# A nanobody against a YlxR domain protein

The target is a YlxR domain-containing protein from Candidatus Melainabacteria, possibly one domain of a longer chain.

Target sequence: MVKITRVHNTRNILINPPSTYFGRSSYICYNKECVQNVIKRKKLPKSLKTEISQEIIEQIKNLTGIK

Starting nanobody: QVQLQESGGGLVQAGGSLRLSCAASGRTFGIAEMGWFRQAPGKEREFVAAIHTGNGLTNYADSVKGRFTISRDNAKNTVYLQMNSLKPEDTAVYYCAADVQISRYDSDVYWGQGTQVTVSS

Predicted starting complex, target first:
Amino acid sequence: MVKITRVHNTRNILINPPSTYFGRSSYICYNKECVQNVIKRKKLPKSLKTEISQEIIEQIKNLTGIK
Amino acid sequence: QVQLQESGGGLVQAGGSLRLSCAASGRTFGIAEMGWFRQAPGKEREFVAAIHTGNGLTNYADSVKGRFTISRDNAKNTVYLQMNSLKPEDTAVYYCAADVQISRYDSDVYWGQGTQVTVSS
Repeated sequence: MVKITRVHNTRNILINPPSTYFGRSSYICYNKECVQNVIKRKKLPKSLKTEISQEIIEQIKNLTGIK
Repeated sequence: QVQLQESGGGLVQAGGSLRLSCAASGRTFGIAEMGWFRQAPGKEREFVAAIHTGNGLTNYADSVKGRFTISRDNAKNTVYLQMNSLKPEDTAVYYCAADVQISRYDSDVYWGQGTQVTVSS
């Protein structure tokens, strides 16, 4: 799975962060259909309680092979 | 809910040792990882050490490697930070943290209130 973390007390979003970063996290399965559904339904802003930049969305797409 | 209580802080001379404890209570079965962070006055909170509850893997900040050891007592939901060869730079409030699974696809972090460690020269 891909781990998406909002670093504690920040709005910084990290993808598959090392264990040195603690924060509220959401987990997405590694496949195209899961990622497309999560993005289409805007599940990440709800889960992480913060806005998700288009730059972060593109990074998630690139990790899972969506172009 | 998970509550975390730190203990073992205090005043110690440089070169000395302290052992911190963090006891978890409440909904502890979902704890995936526990660790220690520290914050000196005027600085951002920084990572110190973490231990994974499932596989026991540990991770340390470079500044403490070889001097600090994190360990866990599974039976008591307690983690320890053994701090050896302490330096004045280690002076900070030390916070316990737990990464807890809150749903099938989400986790969140819980923090203790902190314990003061003061290392005098």

The site comprises the target's strand residues M1, K3 and G23 to Y27, loop residues H8, S19, T20 and F22, and a neighboring helix. Numbering is sequential along each chain. All structures and binding effects here are computed estimates that experiments would have to confirm.

Each round makes swaps in the parent, the best nanobody so far.

## CDR3 and the target's strands

Round 1. Do D99L, S107K and D108P loosen the nanobody's hold?

Prediction: Yes, greatly, and no reliable pose emerges. In the parent's CDR3, D99 and D108 form salt bridges with target K3 and R24, while S107 pairs its backbone with target S25 and hydrogen-bonds to Y27. Removing acids and adding lysine probably suits this basic surface poorly, and proline may distort the loop.

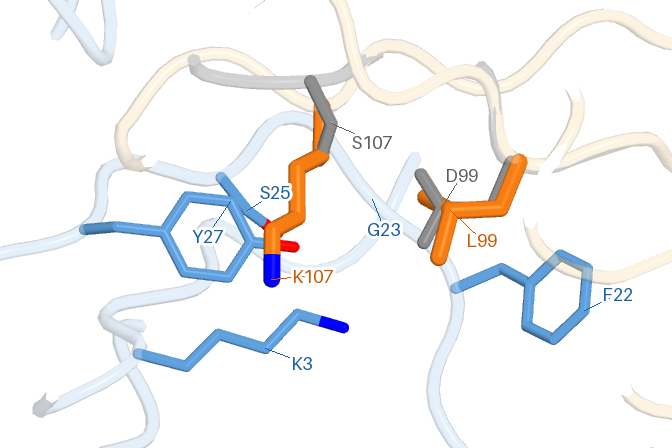
S107K and D99L laid onto the parent's pose near target K3, S25 and Y27, with old side chains gray, new ones orange and target residues blue. Throughout, dashed lines are the polar contacts of just the one model drawn; a bond that most other predictions lack is treated as absent in the text.

Round 2. Should M34T, I102L and D106E be prioritized?

Prediction: Yes, binding rises, and this becomes the parent. Position 106 trades a hydrogen bond to target S26 for packing and a salt bridge with R24, plausibly through glutamate's longer reach. Positions 34 and 102 still only graze target F22 and R24, respectively. Binder D99 gains packing on F22, and S107 on Y27. The credit belongs to the swaps jointly.

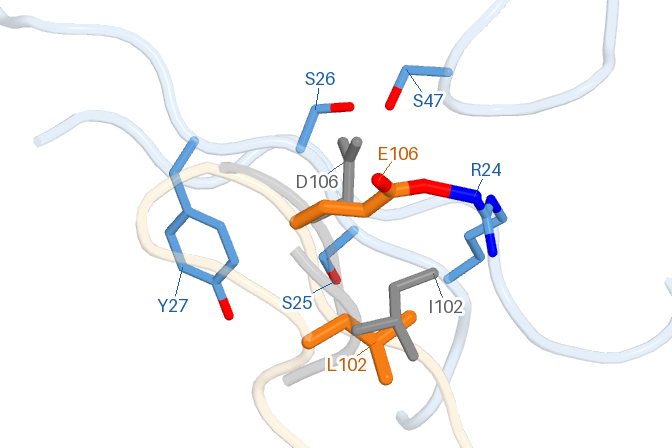
D106E and I102L near target R24, S26 and S47.

Round 3. Is binding better after D108S and V109T, or not?

Prediction: Much worse, with no dependable pose. Serine cannot replace the charge pairing of D108 with target R24. Threonine keeps valine's shape but puts a hydroxyl where V109 rests on target F22 and G23, probably a poor trade.

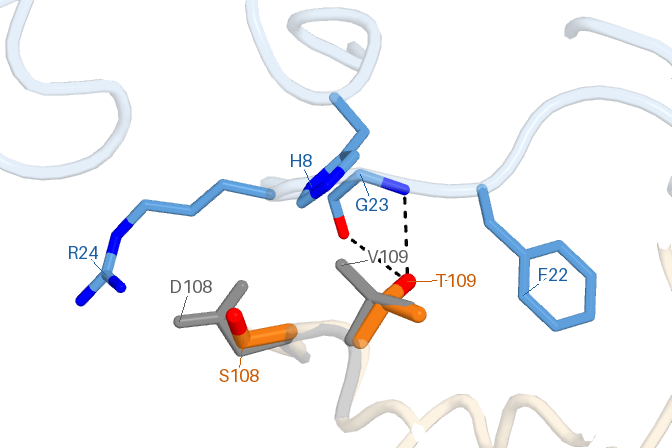
V109T and D108S near target F22, G23 and R24.

Round 4. Is the Y105I, S107Y, V109H variant stronger than the parent?

Prediction: No, far weaker, and its placement is uncertain. The parent's Y105 lies against target M1 and pairs its backbone with Y27, so both 105 and 107 bind along the strand. Reshaping them may disrupt that pairing, while histidine brings polarity to the nonpolar contact of V109.

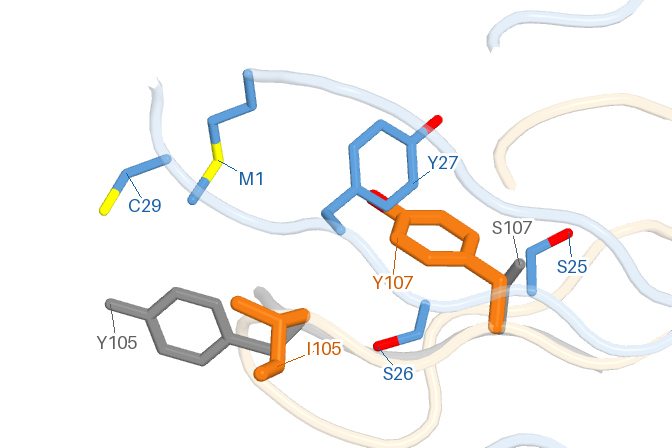
Y105I and S107Y near target M1, S25 and Y27.

Round 5. How would binding shift with D99E and S107T?

Prediction: It would likely weaken. E99 keeps the salt bridge to target K3 and adds a hydrogen bond to the G23 backbone. T107 keeps the backbone pairing but loses the hydrogen bond to target Y27. Binder E33 also loses its bond to target S19. These losses may outweigh the gains, which include binder N59 bonding to S19.

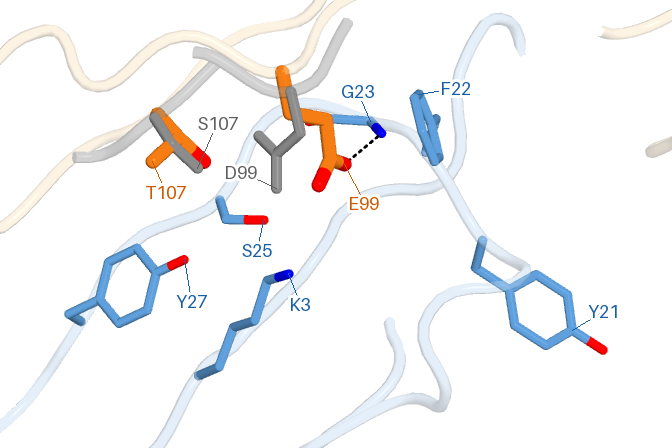
D99E and S107T near target K3, G23, S25 and Y27.

## The F22 pocket and the CDR3 edge

Round 6. Any binding penalty from G35L and Y105F?

Prediction: Yes, a large one. F105 preserves tyrosine's contacts with target M1 and Y27. L35, in CDR1, packs against target F22, which glycine only brushed, but binder A50 and A97 lose that ring and E33 loses its bond to target S19. Leucine may be filling space that F22 needs.

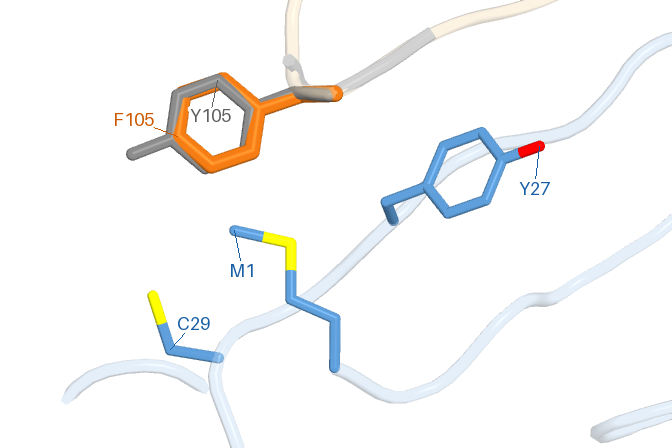
Y105F near target M1, Y27 and C29.

Round 7. Do T34I and S107Y reduce the hold on the target?

Prediction: Yes, sharply, leaving no trustworthy pose. T34 has little contact to lose, whereas S107 sits against target S25 and Y27. As in round 4, tyrosine may be too bulky there, though neither round isolates it.

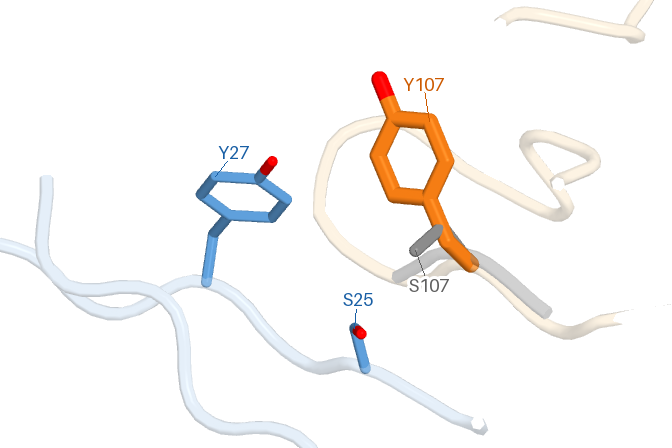
S107Y near target S25 and Y27.

Round 8. Does the A50G, N59S, Y105N variant deserve priority?

Prediction: No, binding falls. In CDR2, S59 gains a hydrogen bond to target S19, but G50 lacks the methyl that met target F22. N105 keeps the backbone bond to target Y27 without packing on M1. Binder D99 also loses F22, and E33 its bond to S19. Reduced packing is a likely cause.

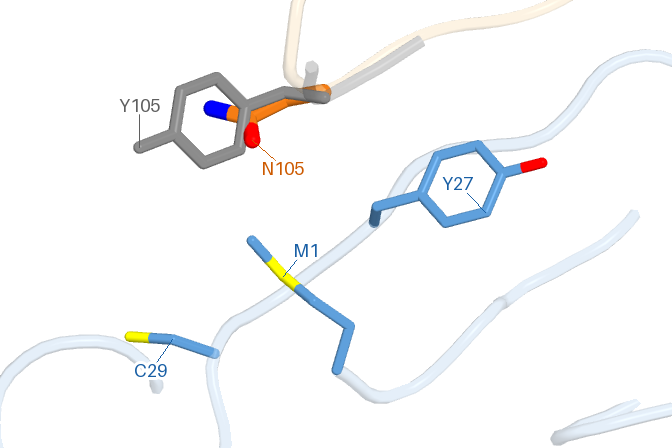
Y105N near target M1, Y27 and C29.

Round 9. Is binding better after R104H, Y105R and D108N?

Prediction: No, it is worse. Position 104 stays peripheral. R105 retains the backbone bond to target Y27 but gives up M1, and binder D99 loses its packing on target F22. N108 still lies against target R24, yet a neutral amide forms no salt bridge, suggesting that shape alone is insufficient.

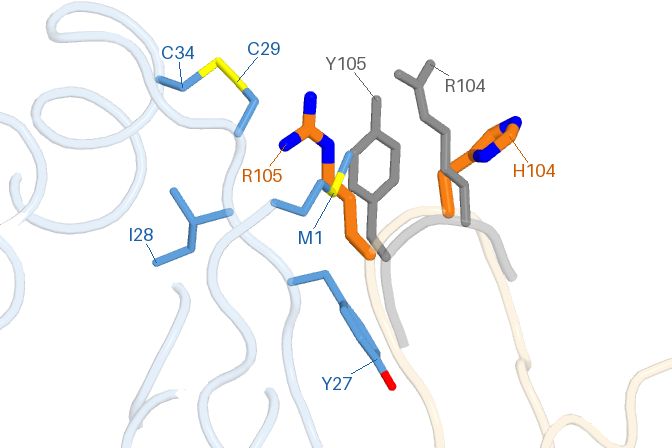
Y105R and R104H near target M1, Y27 and C29.

Round 10. Does the Y105I, D108S variant bind more strongly than the parent?

Prediction: No, much more weakly, with no settled pose. The swaps remove the ring that covers target M1 and the acid that pairs with R24, probably undermining both ends of the paired stretch of CDR3.

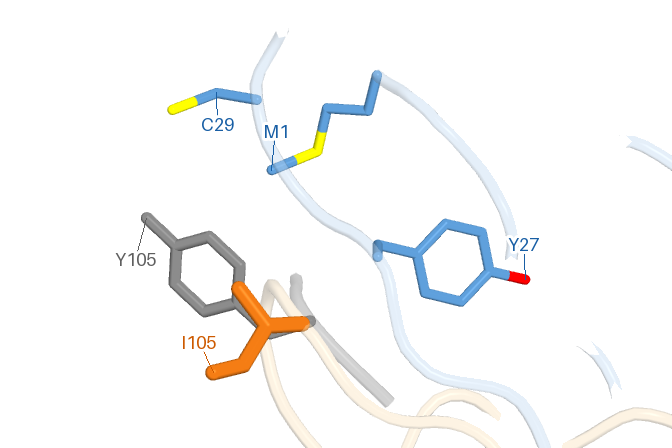
Y105I near target M1, Y27 and C29.

Round 11. How would binding respond to T34Y, G35F and E106F?

Prediction: It would probably drop steeply, and the pose is unresolved. Phenylalanine cannot reproduce the salt bridge from E106 to target R24. The new rings at 34 and 35 may crowd target F22 or disturb the nanobody's fold.

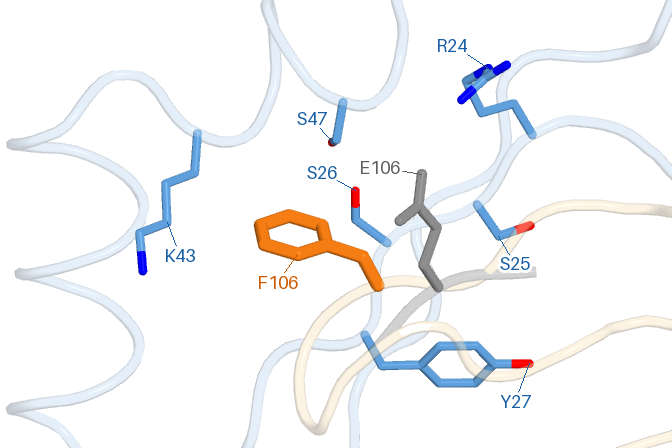
E106F near target R24, K43 and S47.

Round 12. Is there a penalty for T34S, S107G and D108K?

Prediction: Yes, a heavy one, without a credible pose. T34S alters a marginal contact. Glycine removes the side chain that meets target Y27 and may loosen the loop, while K108 would face target R24 with a like charge.

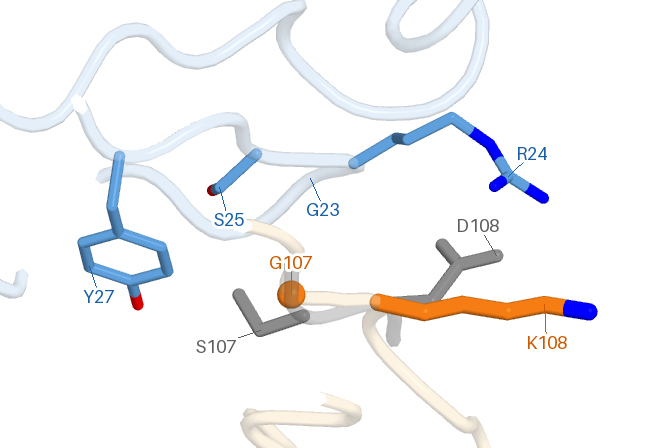
S107G and D108K near target R24, S25 and Y27.

## CDR2 and the S19 loop

Round 13. Do H52K and N59A weaken the hold?

Prediction: No, it becomes firmer, making this the parent. Both positions only skim target S19, before and after. Elsewhere, binder F47 gains packing on S19, and V109 on target H8. The complex may settle more closely, but the swapped residues' own contacts do not explain the gain.

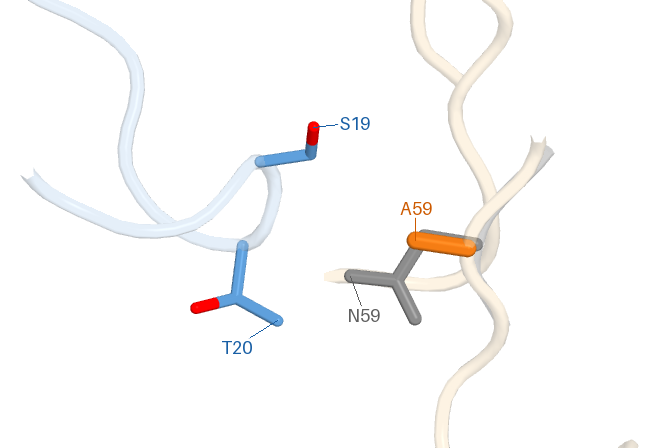
N59A near target S19 and T20.

Round 14. Should A32L, A59I and Q101R be prioritized?

Prediction: Yes, binding rises, and all are carried forward. I59 packs against target S19, which alanine hardly reached. L32 comes into faint contact with target Y27, while R101 gives up glutamine's packing on that ring. Isoleucine's added surface is a plausible contributor, though not tested alone.

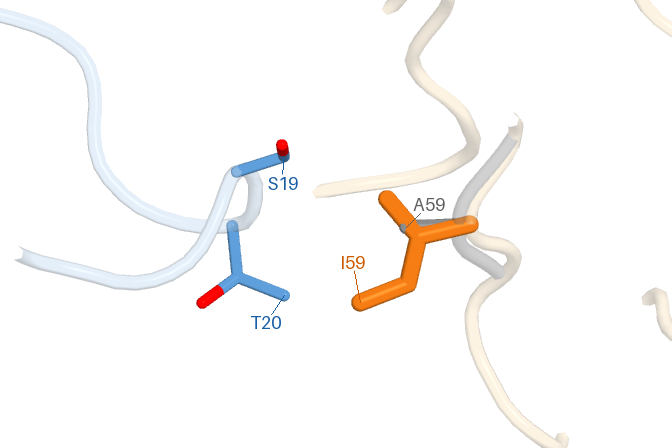
A59I near target S19 and T20.

Round 15. Is binding better after K52Y and Y105W, or not?

Prediction: It is worse. Y52 gains a hydrogen bond to target S19. W105 keeps tyrosine's contacts with target M1 and Y27 and also reaches C29. These added contacts leave the decline unexplained.

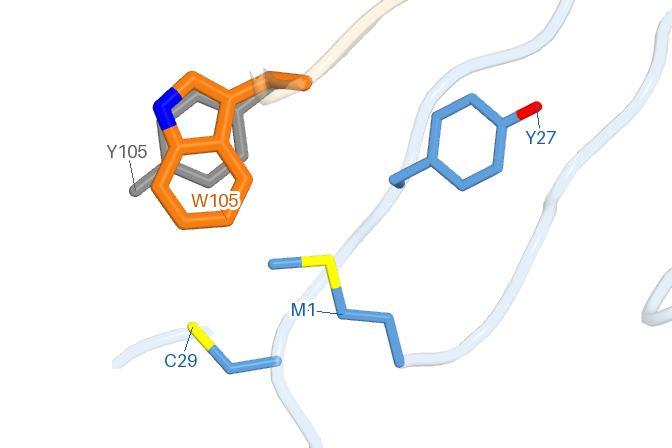
Y105W near target M1, Y27 and C29.

Round 16. Is the A50I, A98K, R104V variant stronger than the parent?

Prediction: No, weaker. Positions 98 and 104 remain marginal. I50 keeps target F22 and reaches S19, and binder K52 gains a hydrogen bond to S19. However, binder E33 and F47 lose their grip on that serine, so isoleucine may be displacing better contacts.

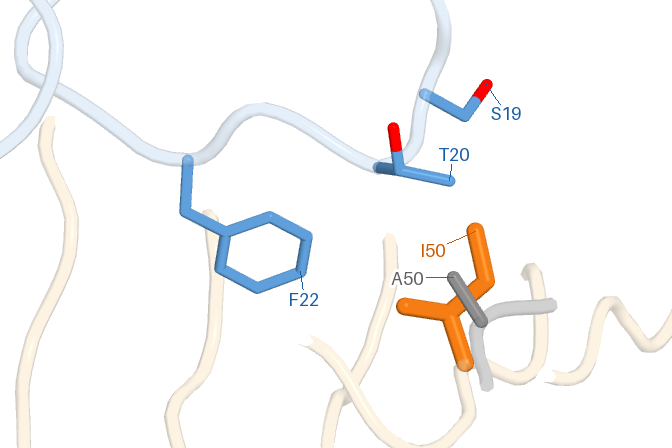
A50I near target S19, T20 and F22.

## The whole interface

The best design comes from round 14 and carries A32L, M34T, H52K, N59I, Q101R, I102L and D106E. Its predicted binding is far better than the start's, with moderate confidence in the modelled interface.

Final nanobody: QVQLQESGGGLVQAGGSLRLSCAASGRTFGILETGWFRQAPGKEREFVAAIKTGNGLTIYADSVKGRFTISRDNAKNTVYLQMNSLKPEDTAVYYCAADVRLSRYESDVYWGQGTQVTVSS

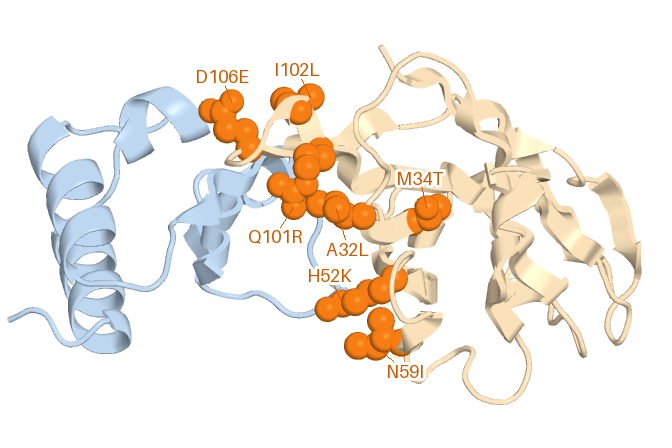
The final complex, with the target pale blue, the nanobody pale orange and side chains that differ from the start as orange spheres.

Since the swaps always come in groups, preferences at single positions are inferences. The predictions favor an acidic CDR3 paired along the target's strand. Binder D99 meets target K3, and E106 and D108 meet R24, with E106 also hydrogen-bonding to S47. Tyrosine at 105 covers target M1 and pairs its backbone with Y27, while a small hydroxyl-bearing serine at 107 fits against S25 and Y27.

They also favor room for target F22, lined by binder E33, F37, A50, A97 and nonpolar V109, with glycine kept at 35. Binder E33, F47 and a nonpolar I59 hold the S19 loop, and W111 meets target H8.

The predictions argue against removing or reversing the acidic charges, replacing Y105 or S107, putting polar residues at 109, and adding bulk at 35 or 50. An extra contact alone is no assurance of better predicted binding.